The target is a VRR-NUC domain-containing protein from Bacillales, possibly a single domain of it.

Target sequence: MTESQIENYLKQEIEKLNGLCLKFVSPGNKGVPDRIIILPNGNVVFAELKNGKQGRLSALQVRMQAVLKRLKCRTYVLTTKTEVDKLIAELRVEL

Starting nanobody, numbered sequentially along the chain: QVQLVESGGGLVQAGGSLRLSCAASRRSSNLGIMAWFRQAPGKEREFVAKIDWLDGSTTYGDSVKGRFTISRDNAEYLVYLQMDSLKPEDTAVYYCAARLGTNARSSPEAFYYWGQGTQVTVSS

Computed backbone of the complex, before any changes:
């Protein structure tokens, strides 16, 4: 699947959980994750989407992921439909 | 998908050492956590150690802290468990596990992928 196909799939699956999966844009802050996910229990997670063949983070993305981890945020890198399914299953159990 | 293969188990005398290895069949761009769990007969799987792939940070179960060391080889996506000062109580099947994402709990339910396990037997 392309990044766009994985992204659309993730958005659809989050919406089935009554959540939001929004494009995350922070002007002036390169390397932010592609998506911010907000769930009905108030939890927020971030997701970076990569095509499995191109699945490496840039140095800026690695730095941003480390900052988010230090701030106790949950962040994910998703490269396949199956990885999206694993995330969705985890989030569903937490609701 | 992701396949995890453990190696390095065996029979060892109390006080001895073993090093377990876990190789992941797929890697590179995924953030995640790799962990070791163990299960003795008649008991639930117990958390042993985990390592965050992003920054190499580690966490240990109380029963193994100070005796076991988890480490990684970023170039090969290999994870090791160095087990020193082994006790008969450490006898178990040791499982490698993996999950996506950061800041995960140390419970088996938080992990997505599991190896078949490798037996470690510590004789007294």
């Amino acid at each position: 699947m392309t990044e766009s196909q994985i992204e659309n799939y993730l958005k659809q699956e989050i919406e089935k959980l009554n959540g939001l999966c929004l494009k995350f844009v922070s002007p002036g802050n390169k390397g932010v994750p592609d998506r911010i996910i907000i769930l009905p229990n108030g939890n927020v997670v971030f997701a970076e989407l990569k095509n499995g063949k191109q699945g490496r983070l840039s140095a800026l993305q690695v730095r941003m992921q480390a900052v988010l981890k230090r701030l106790k945020c949950r962040t994910y890198v998703l490269t396949t439909k199956t990885e999206v399914d694993k995330l969705i299953a985890e989030l569903r159990v937490e609701l | 998908q992701v396949q995890l293969v453990e190696s390095g188990g065996g029979l060892v005398q109390a006080g001895g050492s073993l090093r377990l290895s876990c190789a992941a069949s797929r890697r590179s761009s995924n953030l995640g956590i790799m962990a070791w769990f163990r299960q003795a007969p008649g008991k639930e799987r117990e958390f042993v150690a985990k390592i965050d792939w992003l920054d190499g940070s580690t966490t240990y179960g109380d029963s193994v802290k100070g005796r076991f060391t988890i480490s990684r080889d970023n170039a090969e996506y290999l994870v090791y468990l160095q087990m020193d000062s082994l006790k008969p109580e450490d006898t178990a099947v040791y499982y490698c596990a993996a999950r996506l994402g950061t800041n995960a709990r140390s419970s088996p339910e938080a992990f997505y992928y599991w190896g078949q396990g490798t037996q470690v037997t510590v004789s007294s």

The structures and effects described here are computed predictions that no experiment has verified.

Problem. True or false: with S28T, L54I and Y112F, the nanobody is predicted to bind less tightly than its parent, the best design so far.

Solution. True, far less tightly. In the parent, binder L54 rests against target Q65, A66 and K69, Y112 lies on target K86 and E90 and hydrogen-bonds to the latter, and S28 has no stable contact. The variant finds no reliable placement, so contacts cannot explain why these mild edits fare so badly. The parent stays.

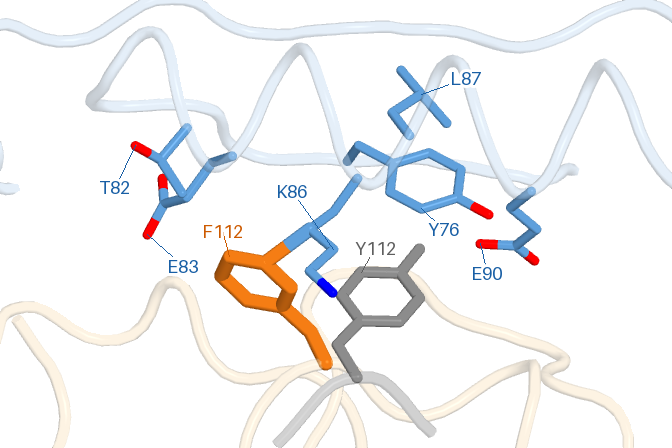
Y112F near target Y76, K86 and E90, with the old side chain gray, the new one orange and target residues blue. Only one of the repeated predictions is pictured each time, with dashes for its possible hydrogen bonds; the discussion ignores those that don't recur across predictions.

Problem. Can you tell whether D52N, L54D and Y112L improve or worsen predicted binding?

Solution. They worsen it greatly and are dropped. Binder D52 forms a salt bridge with target K69, which neutral asparagine cannot keep. Aspartate at 54 puts a charge where leucine packed, and leucine at 112 has neither ring nor hydroxyl. Any of these could contribute.

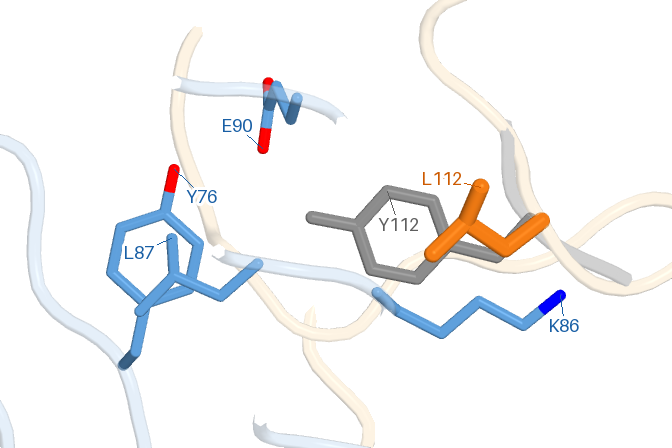
Y112L, overlaid on the parent's pose, near target K86 and E90.

Problem. Do S29F, D52N and Y112L weaken the modelled interaction?

Solution. Yes, severely, so the parent stands. Binder S29 in CDR1 hydrogen-bonds to the backbone of target G55 and touches R56. Phenylalanine trades its hydroxyl for a bulky ring, but the other edits also appear in the previous design, so its own effect is unknown.

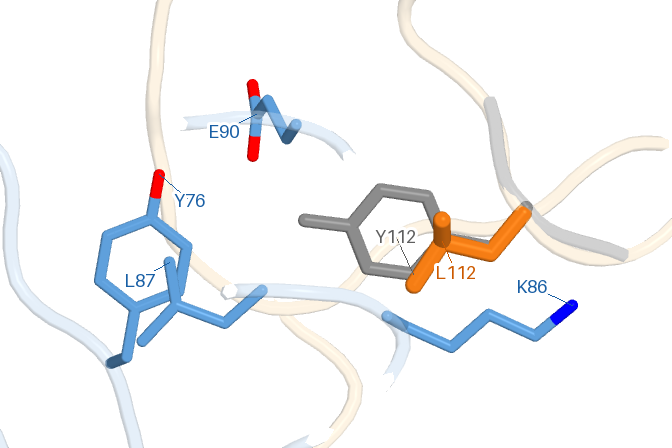
Y112L, overlaid on the parent's pose, beside target Y76, K86 and E90.

Problem. True or false: D52Q, L54V and Y112R loosen predicted binding.

Solution. True, by a wide margin, and none is kept. Glutamine removes the charge facing target K69, and valine shortens the side chain lying on that helix. Arginine might pair with target E90, but would also bring positive charge near K86. No trustworthy pose emerges to test these ideas.

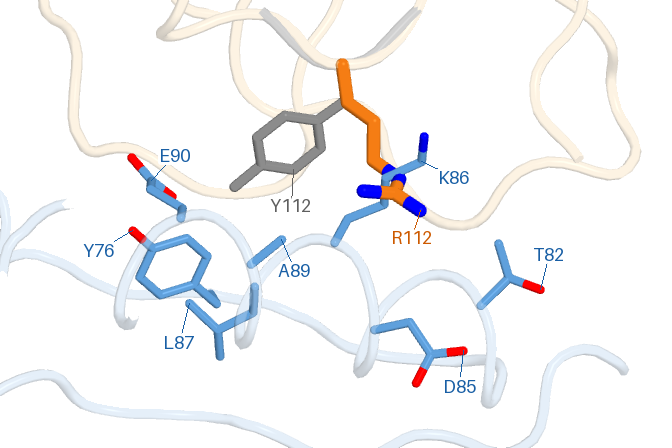
Y112R, overlaid on the parent's pose, near target K86, A89 and E90.

Problem. Do D55Y and S57P help or hurt computed binding?

Solution. They hurt it badly and are discarded. Both CDR2 residues hold target K69, D55 by a salt bridge and S57 by a hydrogen bond. The edits remove the charge and the serine hydroxyl together, and proline may also distort the loop.

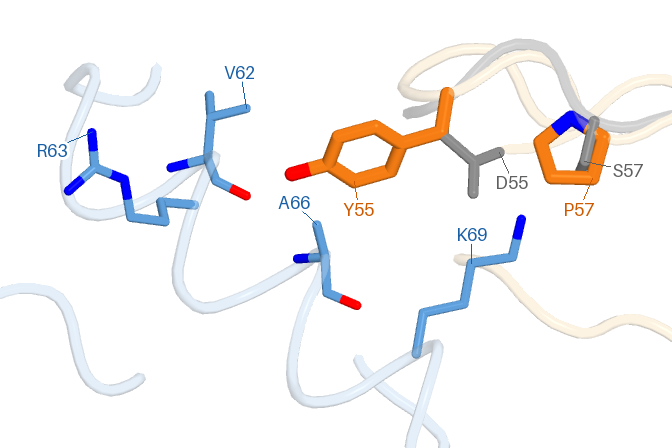
D55Y and S57P, overlaid on the parent's pose, near target A66 and K69.

Problem. Are S57A and L100D expected to weaken the interaction?

Solution. Yes, greatly, leaving the parent in place. Alanine cannot repeat serine's hydrogen bond to target K69. Binder L100 in CDR3 sits against target Y76 and E83, where aspartate would offer less nonpolar surface and probably repel the glutamate.

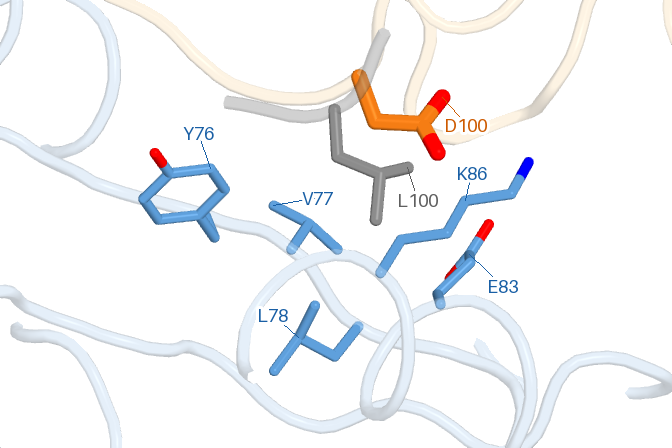
L100D near target Y76, E83 and K86.

Problem. True or false: the design with N30S, L54I and N103Y is predicted to bind less tightly than the parent.

Solution. False; it binds more tightly in the model and becomes the parent. Binder S30 keeps asparagine's hydrogen bond to target E83 and adds contact with V77. I54 still covers target Q65 and A66, though no longer K69. Y103 lies against target R74, giving up asparagine's contact with K72 and its hydrogen bonds to the K69 and C73 backbone. Binder L31 also loses touch with target Q65 and V77. Aromatic rings pack well against arginine, which may help, but the credit belongs to the set.

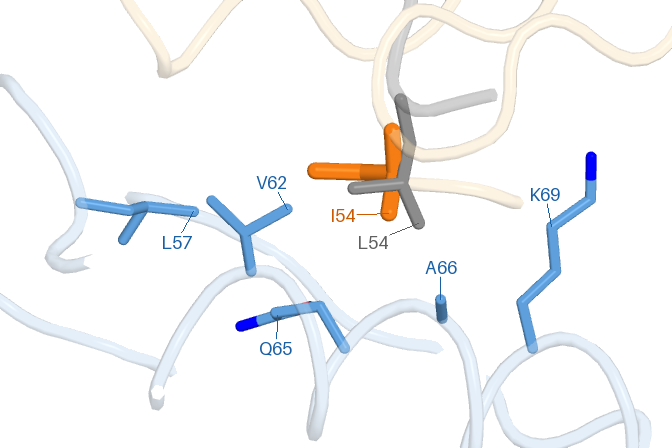
L54I near target V62, Q65, A66 and K69.

Problem. Can you tell whether S28T, S30N and Y112L improve or worsen predicted binding?

Solution. They worsen it sharply and are dropped. Binder S28 only grazes target T79 and E83, while S30N reverses an edit just adopted. Leucine again replaces the ring lying on target K86, a plausible cost, though not an isolated one.

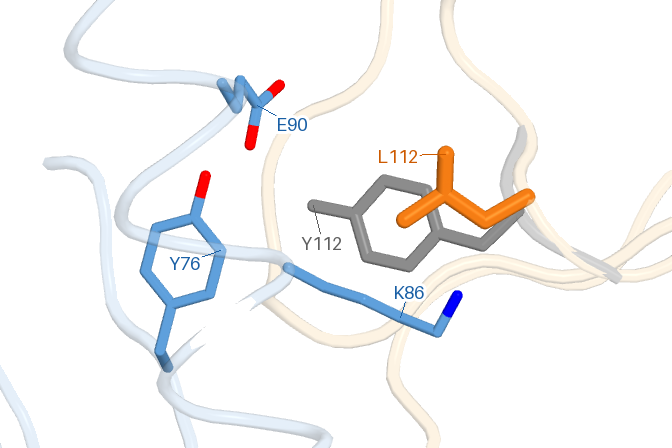
Y112L, overlaid on the parent's pose, near target Y76, K86 and E90.

Problem. Do D52N and L100F weaken the modelled interaction?

Solution. Yes, heavily, and the parent stays. Besides removing a charge that pairs with target K69, this design puts a rigid ring where leucine fits against target Y76 and E83. Being hydrophobic may not be enough at 100.

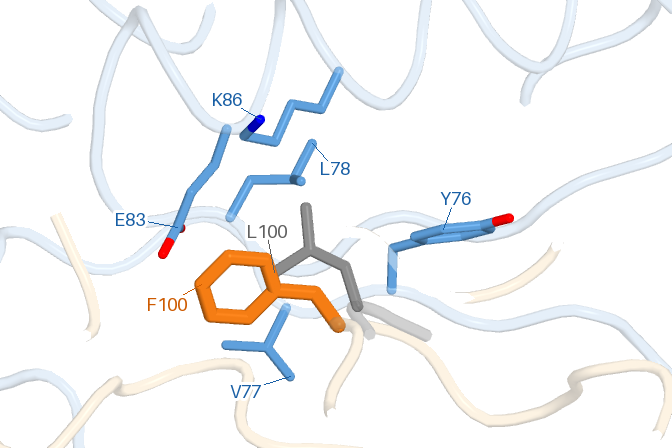
L100F, overlaid on the parent's pose, near target Y76, E83 and K86.

Problem. True or false: D52K, S57G and Y112W reduce predicted affinity.

Solution. True, drastically, so none carries forward. Lysine at 52 would face the like charge of target K69, and glycine removes the hydroxyl bonded to that residue. These edits could mask whether tryptophan suits target K86 and E90.

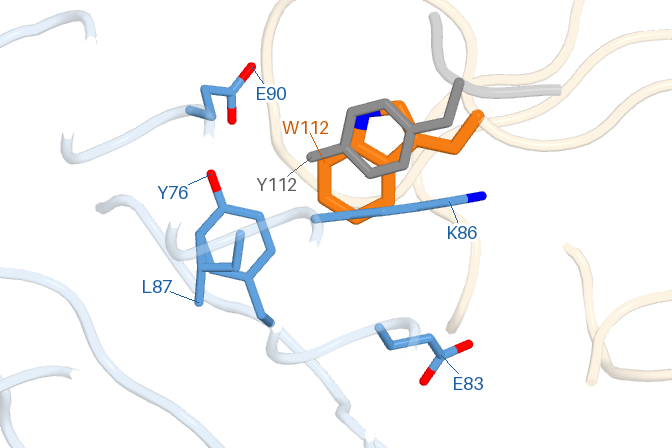
Y112W near target K86, L87 and E90.

Problem. Is computed binding better or worse with L100A and Y113V?

Solution. Much worse, and the parent is retained. Binder L100 covers target Y76 and E83, and Y113 leans on target K86. Both replacements are smaller and probably leave this patch poorly covered.

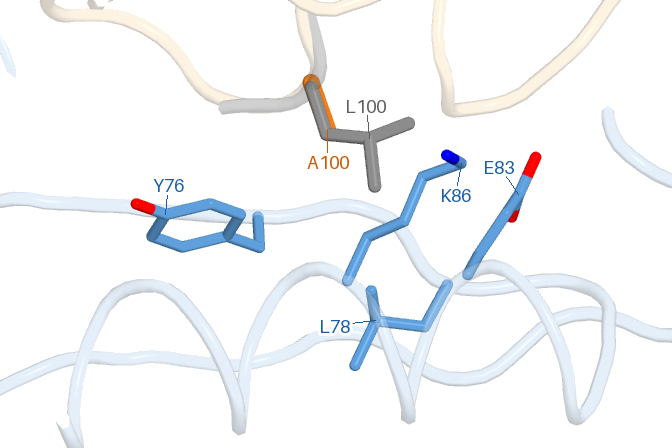
L100A, overlaid on the parent's pose, near target Y76, E83 and K86.

Problem. Are R99A and L100I expected to weaken the interaction?

Solution. Yes, greatly; both are set aside. Binder R99 hydrogen-bonds to target Y76 and forms a salt bridge with E90, neither of which alanine can do. Isoleucine keeps leucine's size but branches nearer the backbone, which might also disturb packing on Y76.

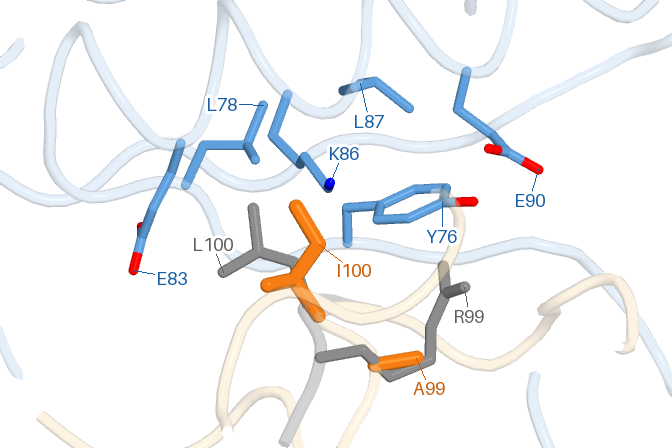
R99A and L100I near target Y76, E83 and E90.

Problem. True or false: S29Y and R99G make predicted binding less tight.

Solution. True, far less tight, and the parent stands. Glycine again removes the arginine's links to target Y76 and E90. Tyrosine replaces the serine bonded to the target G55 backbone and may be too bulky there, but the variant's placement is too uncertain to tell.

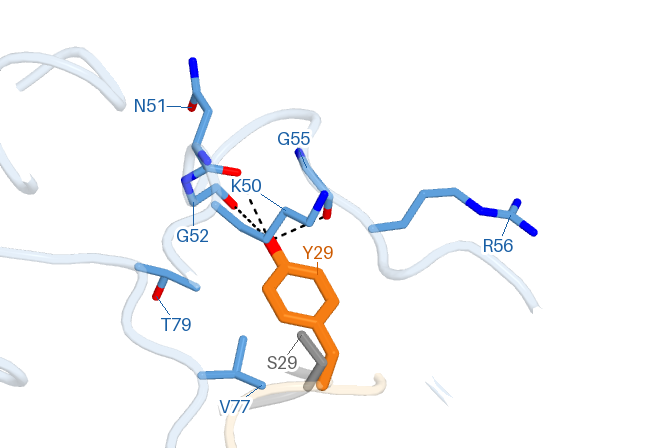
S29Y near target K50, G55 and R56.

Problem. Can you tell whether S28T, S29I and I33A improve or worsen predicted binding?

Solution. They improve it, and this design becomes the parent. Binder I29 gives up the hydrogen bond to target G55 and nestles against K50, R56, V77 and T79, while binder S30 loses contact with V77. T28 only brushes target E83, and position 33 has no lasting contact before or after. Nonpolar packing by I29, including against the carbon chains of lysine and arginine, is the likeliest explanation, although no design tests it alone.

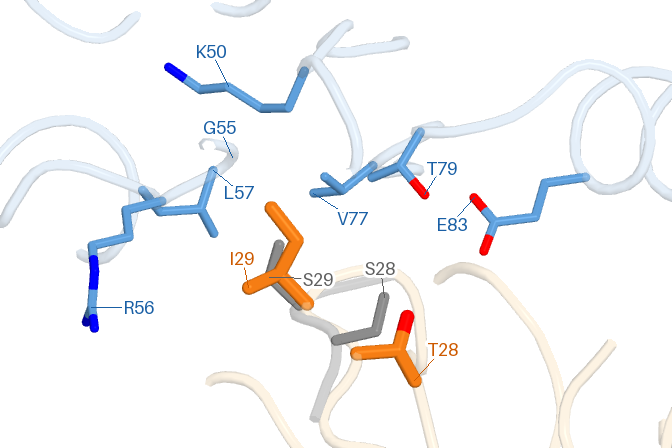
S28T and S29I near target K50, R56, V77, T79 and E83.

Problem. Do G101L and Y103L weaken the modelled interaction?

Solution. Yes, severely, so they are dropped. Binder G101 just skims target T75 and Y76, and a side chain there might crowd that strand or restrict the loop. Leucine at 103 also removes the ring lying on target R74.

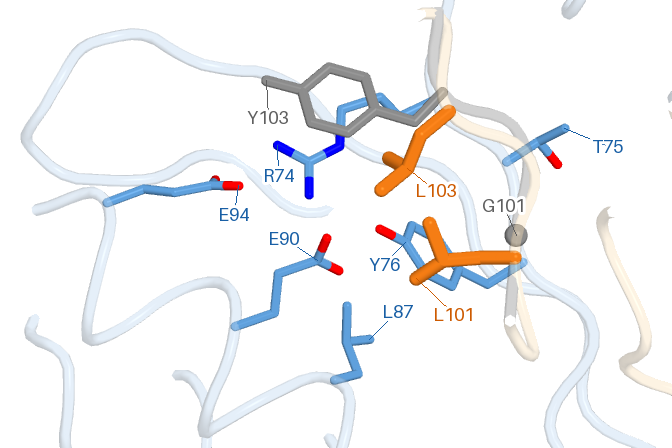
G101L and Y103L, overlaid on the parent's pose, near target R74, T75 and Y76.

Problem. True or false: the design with R27N and D52N is predicted to bind less tightly than the parent.

Solution. True, it is weaker in the model and is not kept. Binder N27 only grazes target G52 and removes a positive charge near target R56, which ought to help. Binder N52 still touches target K69 but loses the salt bridge. That loss is the more plausible cause, and it fits the other designs that replace D52.

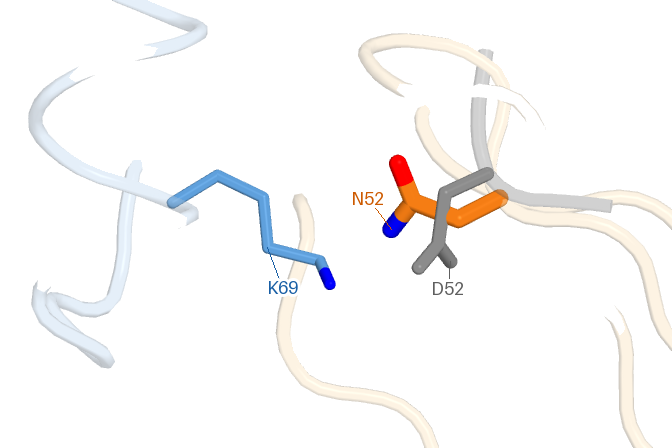
D52N beside target K69.

Problem. Do T102R, Y112S and Y113D help or hurt computed binding?

Solution. They hurt it greatly, and the parent stays. Binder T102 touches target K69 and hydrogen-bonds with C73 and T75, partly backbone to backbone. Arginine is probably too long for that site and would add positive charge near K69. The other edits strip both rings from target K86.

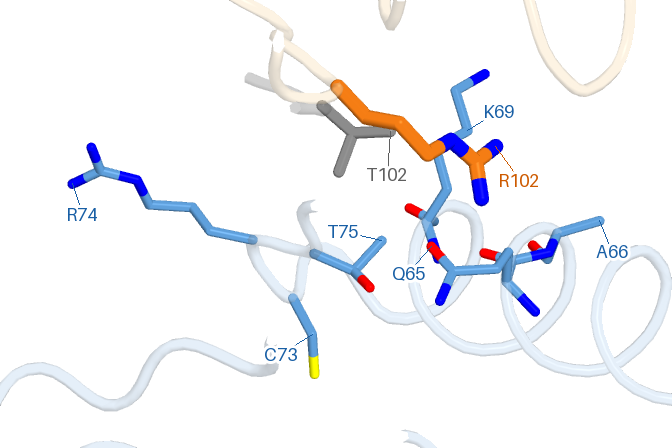
T102R, overlaid on the parent's pose, near target K69, C73 and T75.

Problem. Are I29L, L100Y and Y112K expected to weaken the interaction?

Solution. Yes, by a large margin; none is adopted. Leucine reshapes the side chain fitted against target V77 and T79, tyrosine adds bulk beside target Y76, and lysine replaces a ring with positive charge near target K86. Without a dependable pose, these effects cannot be separated.

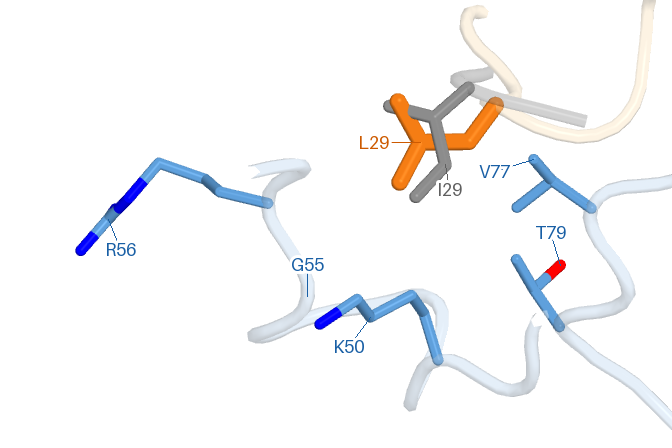
I29L near target K50, R56, V77 and T79.

Problem. True or false: S106T and Y112F loosen predicted binding.

Solution. False; they tighten it and are kept. Binder F112 loses the hydrogen bond to target E90 but still lies on K86 and E90, and binder L100 gains contact with K86. Position 106 has no persistent contact either way. The ring at 112 therefore seems to matter more than its hydroxyl. S28T, L54I and Y112F, which fare so badly together in the first design, are now all present, suggesting that their effects depend on the surrounding sequence.

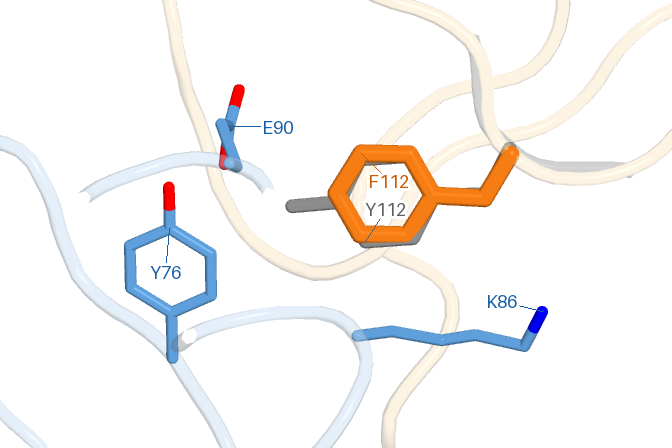
Y112F beside target Y76, K86 and E90.

This last design is the best overall, predicted to bind far better than the start, with moderate confidence in its interface. It carries S28T, S29I, N30S, I33A, L54I, N103Y, S106T and Y112F.

Final sequence: QVQLVESGGGLVQAGGSLRLSCAASRRTISLGAMAWFRQAPGKEREFVAKIDWIDGSTTYGDSVKGRFTISRDNAEYLVYLQMDSLKPEDTAVYYCAARLGTYARTSPEAFFYWGQGTQVTVSS

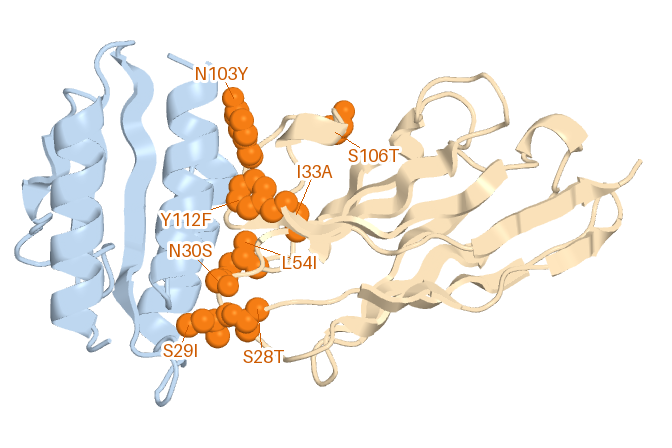
The final complex, with the target pale blue, the binder pale orange and side chains that differ from the start as orange spheres.

The predictions favor surrounding target K69 with acidic residues at binder positions 52 and 55 and a hydroxyl at 57, while I54 covers the same helix. In CDR1, they favor isoleucine at 29 against target V77 and its neighbors, and serine at 30 bonded to target E83. In CDR3, they favor R99 reaching target Y76 and E90, leucine at 100, glycine at 101 and threonine at 102 against the target strand. Aromatic rings suit 103, on target R74, and 112 and 113, on target K86.

Since every design combines edits, the cautions are inferences. The predictions argue against removing the partners of target K69 or E90's arginine partner, placing large rings at 29, replacing L100, enlarging 101 or 102, and trading the CDR3 rings for small, aliphatic or charged side chains.